Substitutions in a nanobody directed at an Actinomycetota transcriptional regulator

An arginine on a helix of the target, a transcriptional regulator from Actinomycetota, lay at the center of the site, between an aspartate and a tyrosine of the nanobody. All structures and binding changes described here came from a computational model that assessed predicted interfaces, and none was measured.

Target sequence: MTRPFDVFDHDCPSREIVDDVVDRWSALVLVALIDSPHRFSETARTVGGISDRMLARTLTTLTTDGLVTRIEHSGQRVEYRLTEAGRRIAVALQGVVEAIYDVMPEVMRVHDAGTVADPT

Starting nanobody, numbered sequentially rather than by an antibody scheme: QVQLVESGGGLVQAGGSLRLSCAASGFTSSNYDGGWYRQAPGKEREFVAAIIYIGGSTYYADSVKGRFTISRDNAKNTVYLQMNSLKPEDTAVYYCAVDDDSSDEDYDDYEYWGQGTQVTVSS

That arginine, target R53, met D99 and Y110 of the binder's CDR3. Binder D33, D62 and D106 formed salt bridges with target R57, R39 and R24, respectively, while CDR2 rested against the helical surface around target A56 and T60. Each variant was compared with the parent, the best design up to that point. All substitutions refer to the binder.

I54K+E105S+Y107D left predicted binding essentially unchanged. In CDR2, K54 only grazed target T60, as the isoleucine had. In CDR3, where E105 and Y107 had made no stable contact, S105 brushed target R53 and D107 formed a backbone hydrogen bond to it. These additions brought no net benefit, and the starting design remained the parent.

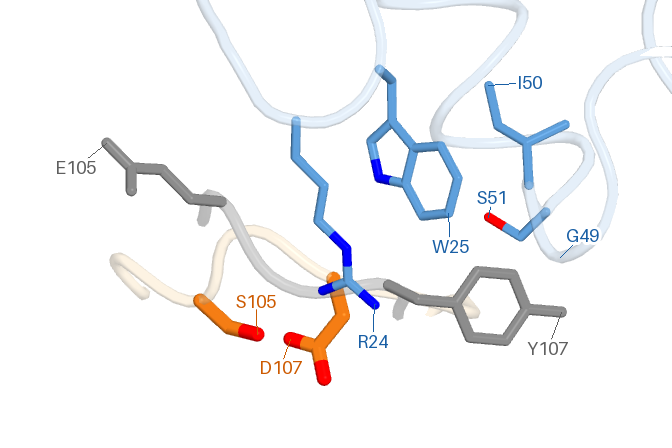
Y107D and E105S near target R24, W25, G49, I50 and S51, with old side chains in gray, new ones in orange and target residues in blue. Throughout, dashed lines are the polar contacts of just the one model drawn; the text goes by what most predictions agree on, which may be fewer bonds.

A50M+I52L+D106V was predicted to weaken binding and was not retained. In CDR2, M50 reached target D52, R53 and A56, where alanine had only skimmed A56, and L52 kept the isoleucine's contacts with target A56, R57 and T60. Binder D33 gained a salt bridge to target R53, but the uncharged V106 lost the one to target R24. The missing charge pair or crowding by methionine may have outweighed the new contacts.

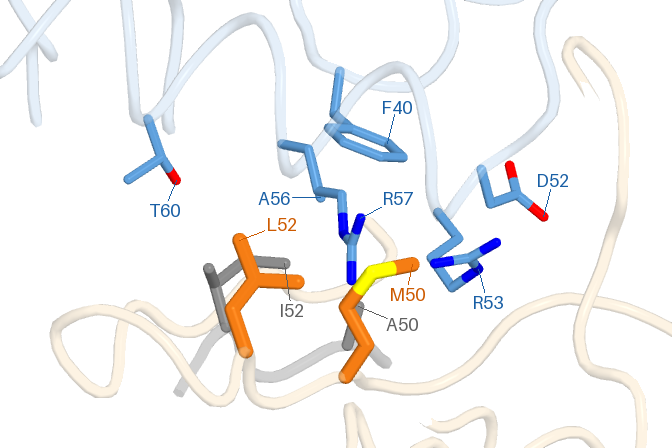
I52L and A50M with target F40, D52, R53, A56, R57 and T60.

Y59T+D100I+E105T gave a large predicted loss and was discarded. No reliable pose was obtained. In the parent, Y59 of CDR2 lay against target F40, A56, L59 and Y80, and hydrogen-bonded to target T60 and the backbone of A56 and T60. Because D100 and E105 had no stable target contacts, the shortened side chain at position 59 was the likeliest cause, although this variant did not isolate it.

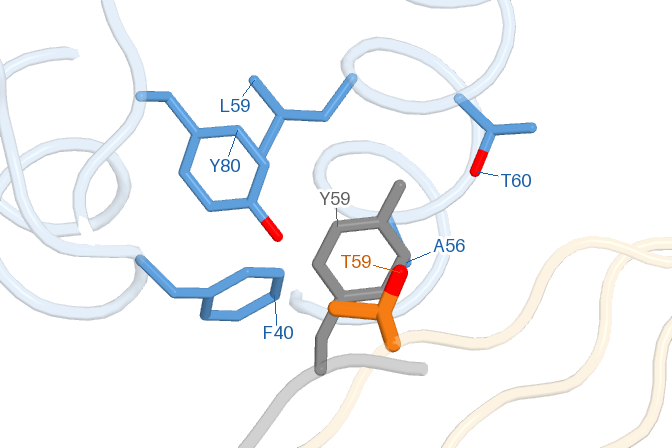
Y59T with target F40, A56, L59, T60 and Y80.

Y107S alone made no appreciable difference to predicted binding. Serine formed a backbone hydrogen bond to target R53, whereas tyrosine had lacked a lasting partner. Aspartate had made the same bond, suggesting that a small residue let the loop approach the arginine. The parent was unchanged.

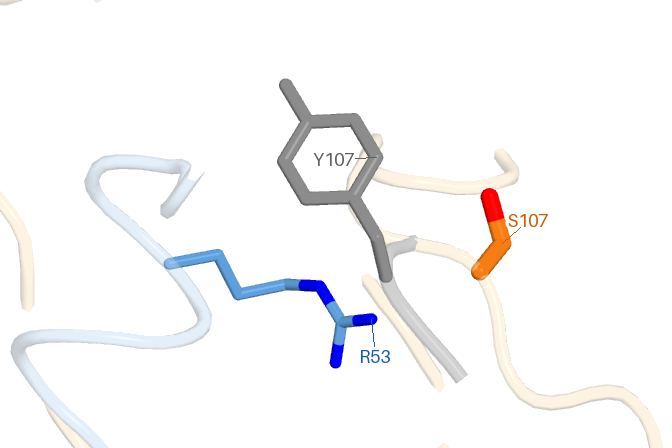
Y107S near target R53, with the old binder superimposed on the new pose.

For I54Y+D99K+Y110E, the model predicted a large loss, and the variant was dropped. It could not be placed confidently on the target. D99K put a positive charge where aspartate had paired with target R53, and Y110E removed the ring that lay against the same arginine. Either could have disrupted the interface, as could the bulkier Y54 at a position that had scarcely reached target T60.

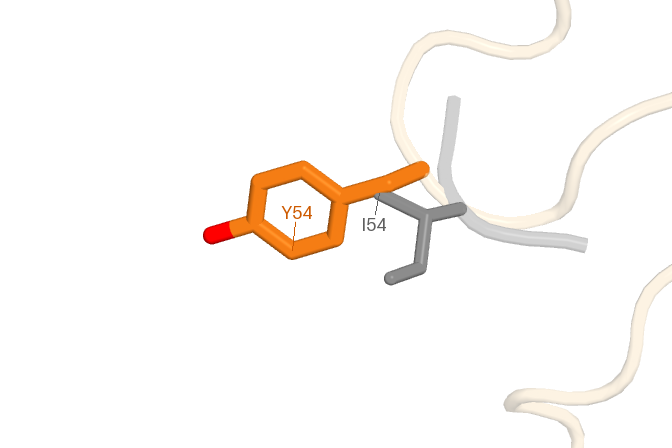
I54Y, with no target residue near enough to be drawn.

Y59M was predicted to weaken binding greatly and was also set aside. This single substitution was enough to leave the complex without a credible pose. Methionine is hydrophobic and fairly long, but it has neither the flat ring that met target F40 and Y80 nor a hydroxyl for hydrogen bonding near T60. Hydrophobicity alone was apparently insufficient here.

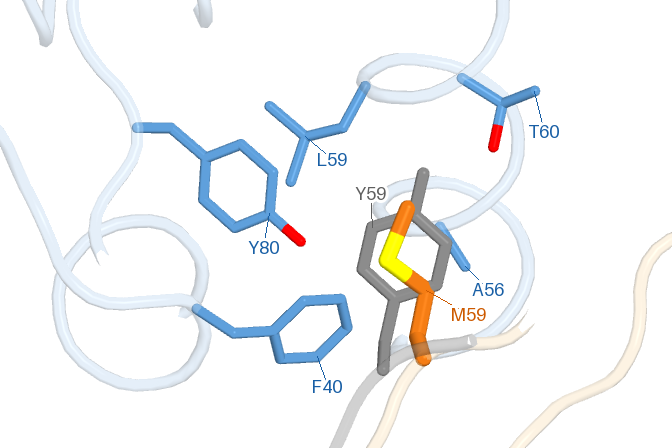
Y59M with target F40, A56, L59, T60 and Y80.

S57F produced a predicted gain and became the parent. Serine at this CDR2 position had contacted only target T60, whereas phenylalanine extended along the helix to T63 as well. Threonines offer methyl groups for nonpolar packing, and covering them probably accounted for the improvement, which came despite the loss of a hydrogen bond between binder Y37 and target D52.

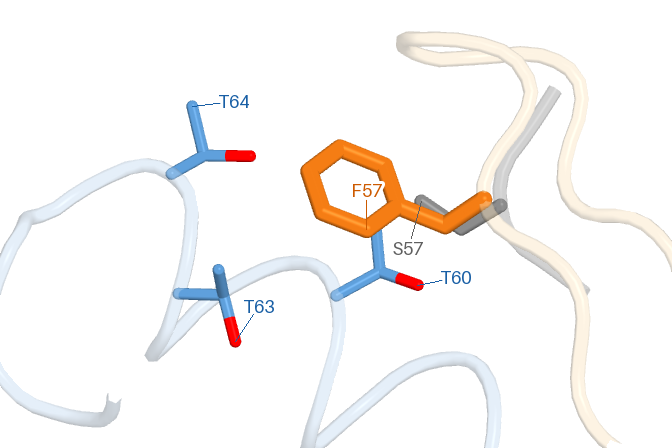
S57F with target T60, T63 and T64.

F57S+D106S+Y107S led to a predicted loss, so the parent was kept. The return to serine at position 57 gave up target T63, and S106 merely brushed target R24 instead of forming a salt bridge. S107 exchanged a glancing contact with target M54 for the backbone hydrogen bond to R53. Undoing the earlier gain could explain the result, although D106S may have contributed.

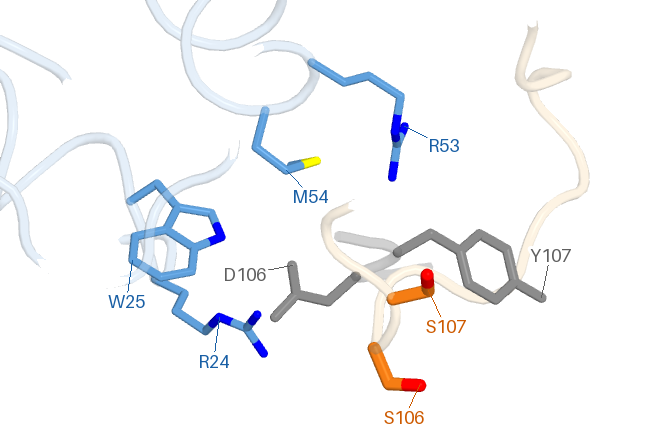
Y107S and D106S with target R24, W25, R53 and M54.

Y110D caused a large predicted loss and was not carried forward. Tyrosine had packed against target R53, but aspartate made no stable contact, despite its complementary charge. Binder E111 moved in to pack and pair with the arginine, and binder D108 lost its backbone hydrogen bond to target S51. A further salt bridge thus appeared to be a poor replacement for the ring, which may also have supported the shape of CDR3.

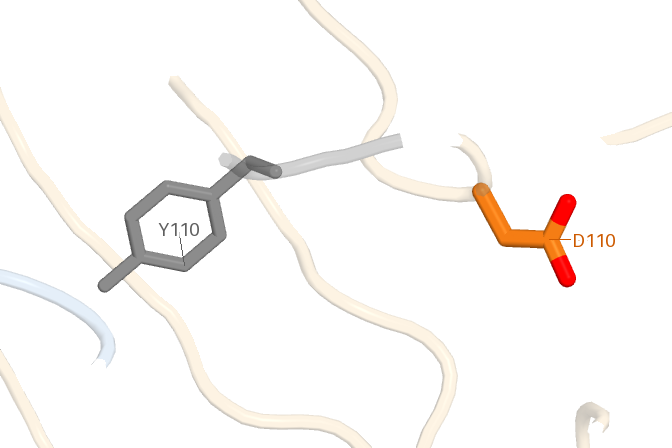
Y110D, with the old binder superimposed on the new pose and no target residue near enough to be drawn.

F57L+D106E+Y107W was predicted to weaken binding and was rejected. L57 still touched target T60 and T63, E106 preserved the salt bridge to target R24, and W107 only skimmed target R53 and M54. With so little changed, the contacts did not explain the loss.

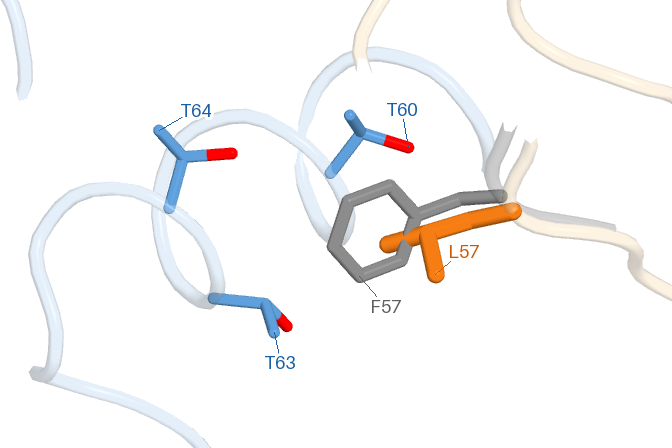
F57L with target T60, T63 and T64.

Y110F was neutral in the prediction, and the parent retained tyrosine. Phenylalanine packed against target R53 just as tyrosine had. Together with Y110D, this suggested that the ring mattered and the hydroxyl was dispensable, consistent with the tendency of arginine to lie against aromatic faces.

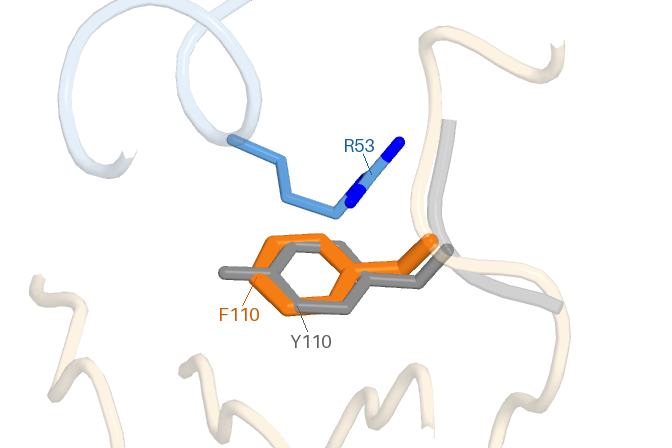
Y110F with target R53.

With I52M+I54T+Y107S, the model predicted a gain, and this variant became the parent. M52 maintained the packing on target A56, R57 and T60, while T54 settled against T60, which isoleucine had hardly reached. S107 again formed its backbone hydrogen bond to target R53. Elsewhere in CDR3, D104 gained a backbone hydrogen bond to that arginine, and E105 a salt bridge to target R57. Y107S alone had been neutral in the starting design, so the benefit may have come from the CDR2 substitutions or from the combination.

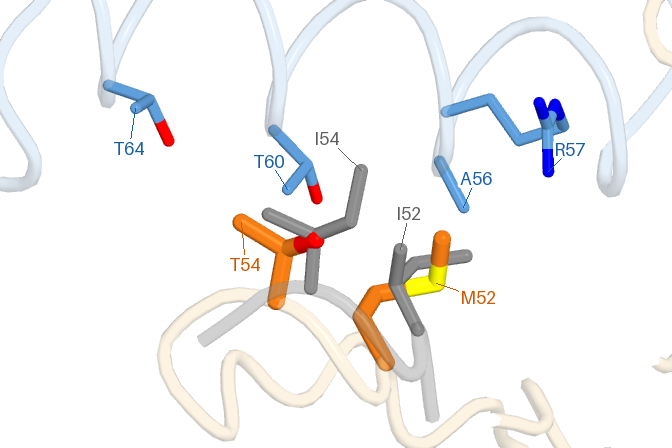
I52M and I54T with target A56, R57, T60 and T64.

E105S+D106S+D108Q had no clear effect on predicted binding and was not adopted. S105 gave up the packing and salt bridge with target R57, and S106 lost a backbone hydrogen bond to target R24. D108, which in this parent held the salt bridge to R24, gave way to a glutamine that packed on target W25 and S51 and hydrogen-bonded to S51 and the backbone of G49. These neutral contacts may have offset the lost charge pairs.

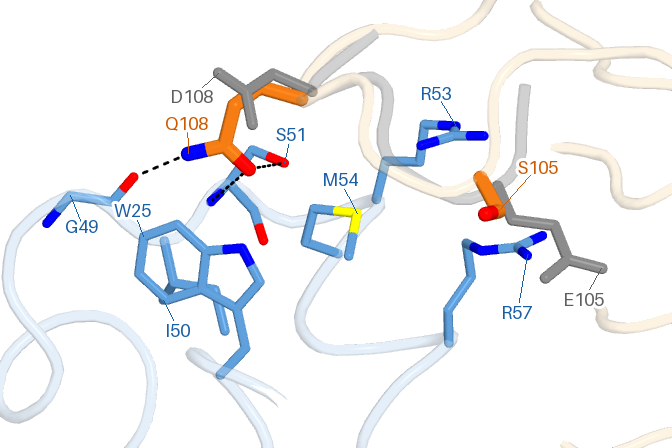
D108Q and E105S with target W25, G49, I50, S51, R53, M54 and R57.

Y59S resulted in a large predicted loss, leaving the parent in place. No dependable pose was found. Serine retained a hydroxyl, but was presumably too short to fill the space among target F40, A56, L59 and Y80 or to reproduce the tyrosine's hydrogen bonds.

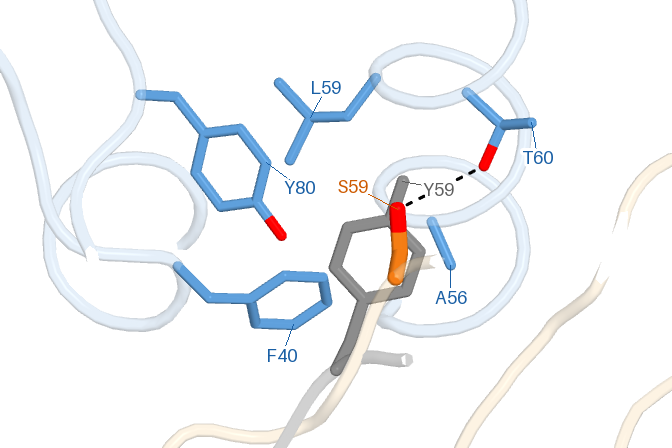
Y59S with target F40, A56, L59, T60 and Y80.

T54L+Y59G+D99P was predicted to weaken binding severely and was discarded. The model again found no convincing pose. Glycine removed the side chain at position 59, proline eliminated the salt bridge to target R53, and leucine replaced the threonine that had rested on target T60. The single substitutions at position 59 suggested that losing tyrosine would have sufficed.

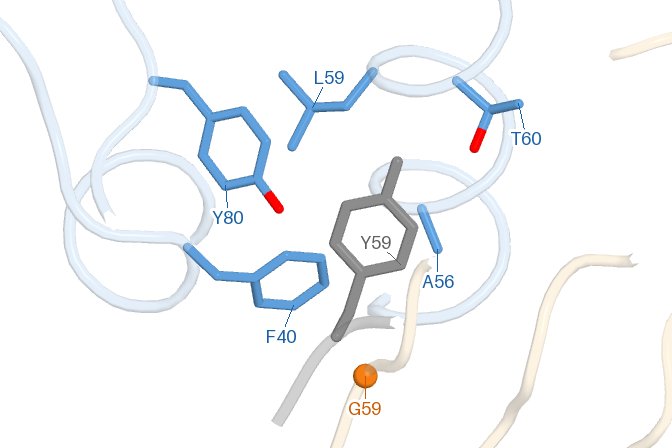
Y59G with target F40, A56, L59, T60 and Y80.

The best design overall carried I52M+I54T+S57F+Y107S. It showed a large predicted gain over the starting nanobody, and its interface was modeled with moderate confidence.

Final sequence: QVQLVESGGGLVQAGGSLRLSCAASGFTSSNYDGGWYRQAPGKEREFVAAIMYTGGFTYYADSVKGRFTISRDNAKNTVYLQMNSLKPEDTAVYYCAVDDDSSDEDSDDYEYWGQGTQVTVSS

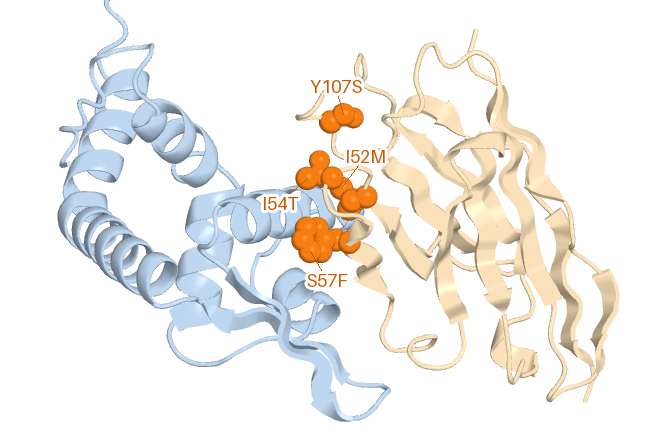
The final complex, with the target in pale blue, the binder in pale orange and side chains that differ from the start as orange spheres.

The predictions favored a binder anchored by two aromatic residues: tyrosine at position 59, against target F40, A56, L59, T60 and Y80, and tyrosine or phenylalanine at position 110, against target R53. Phenylalanine at position 57 was preferred to serine for covering target T60 and T63, while M52, T54 and S107 were favored as a group. Binder D33, D62 and D99 complemented target R57, R39 and R53, although their individual contributions were not isolated. The acidic residues at 105, 106 and 108 could be exchanged together for neutral polar ones without a clear penalty. The changes to avoid were replacing Y59 with a small or flexible side chain and trading the ring at position 110 for an acid.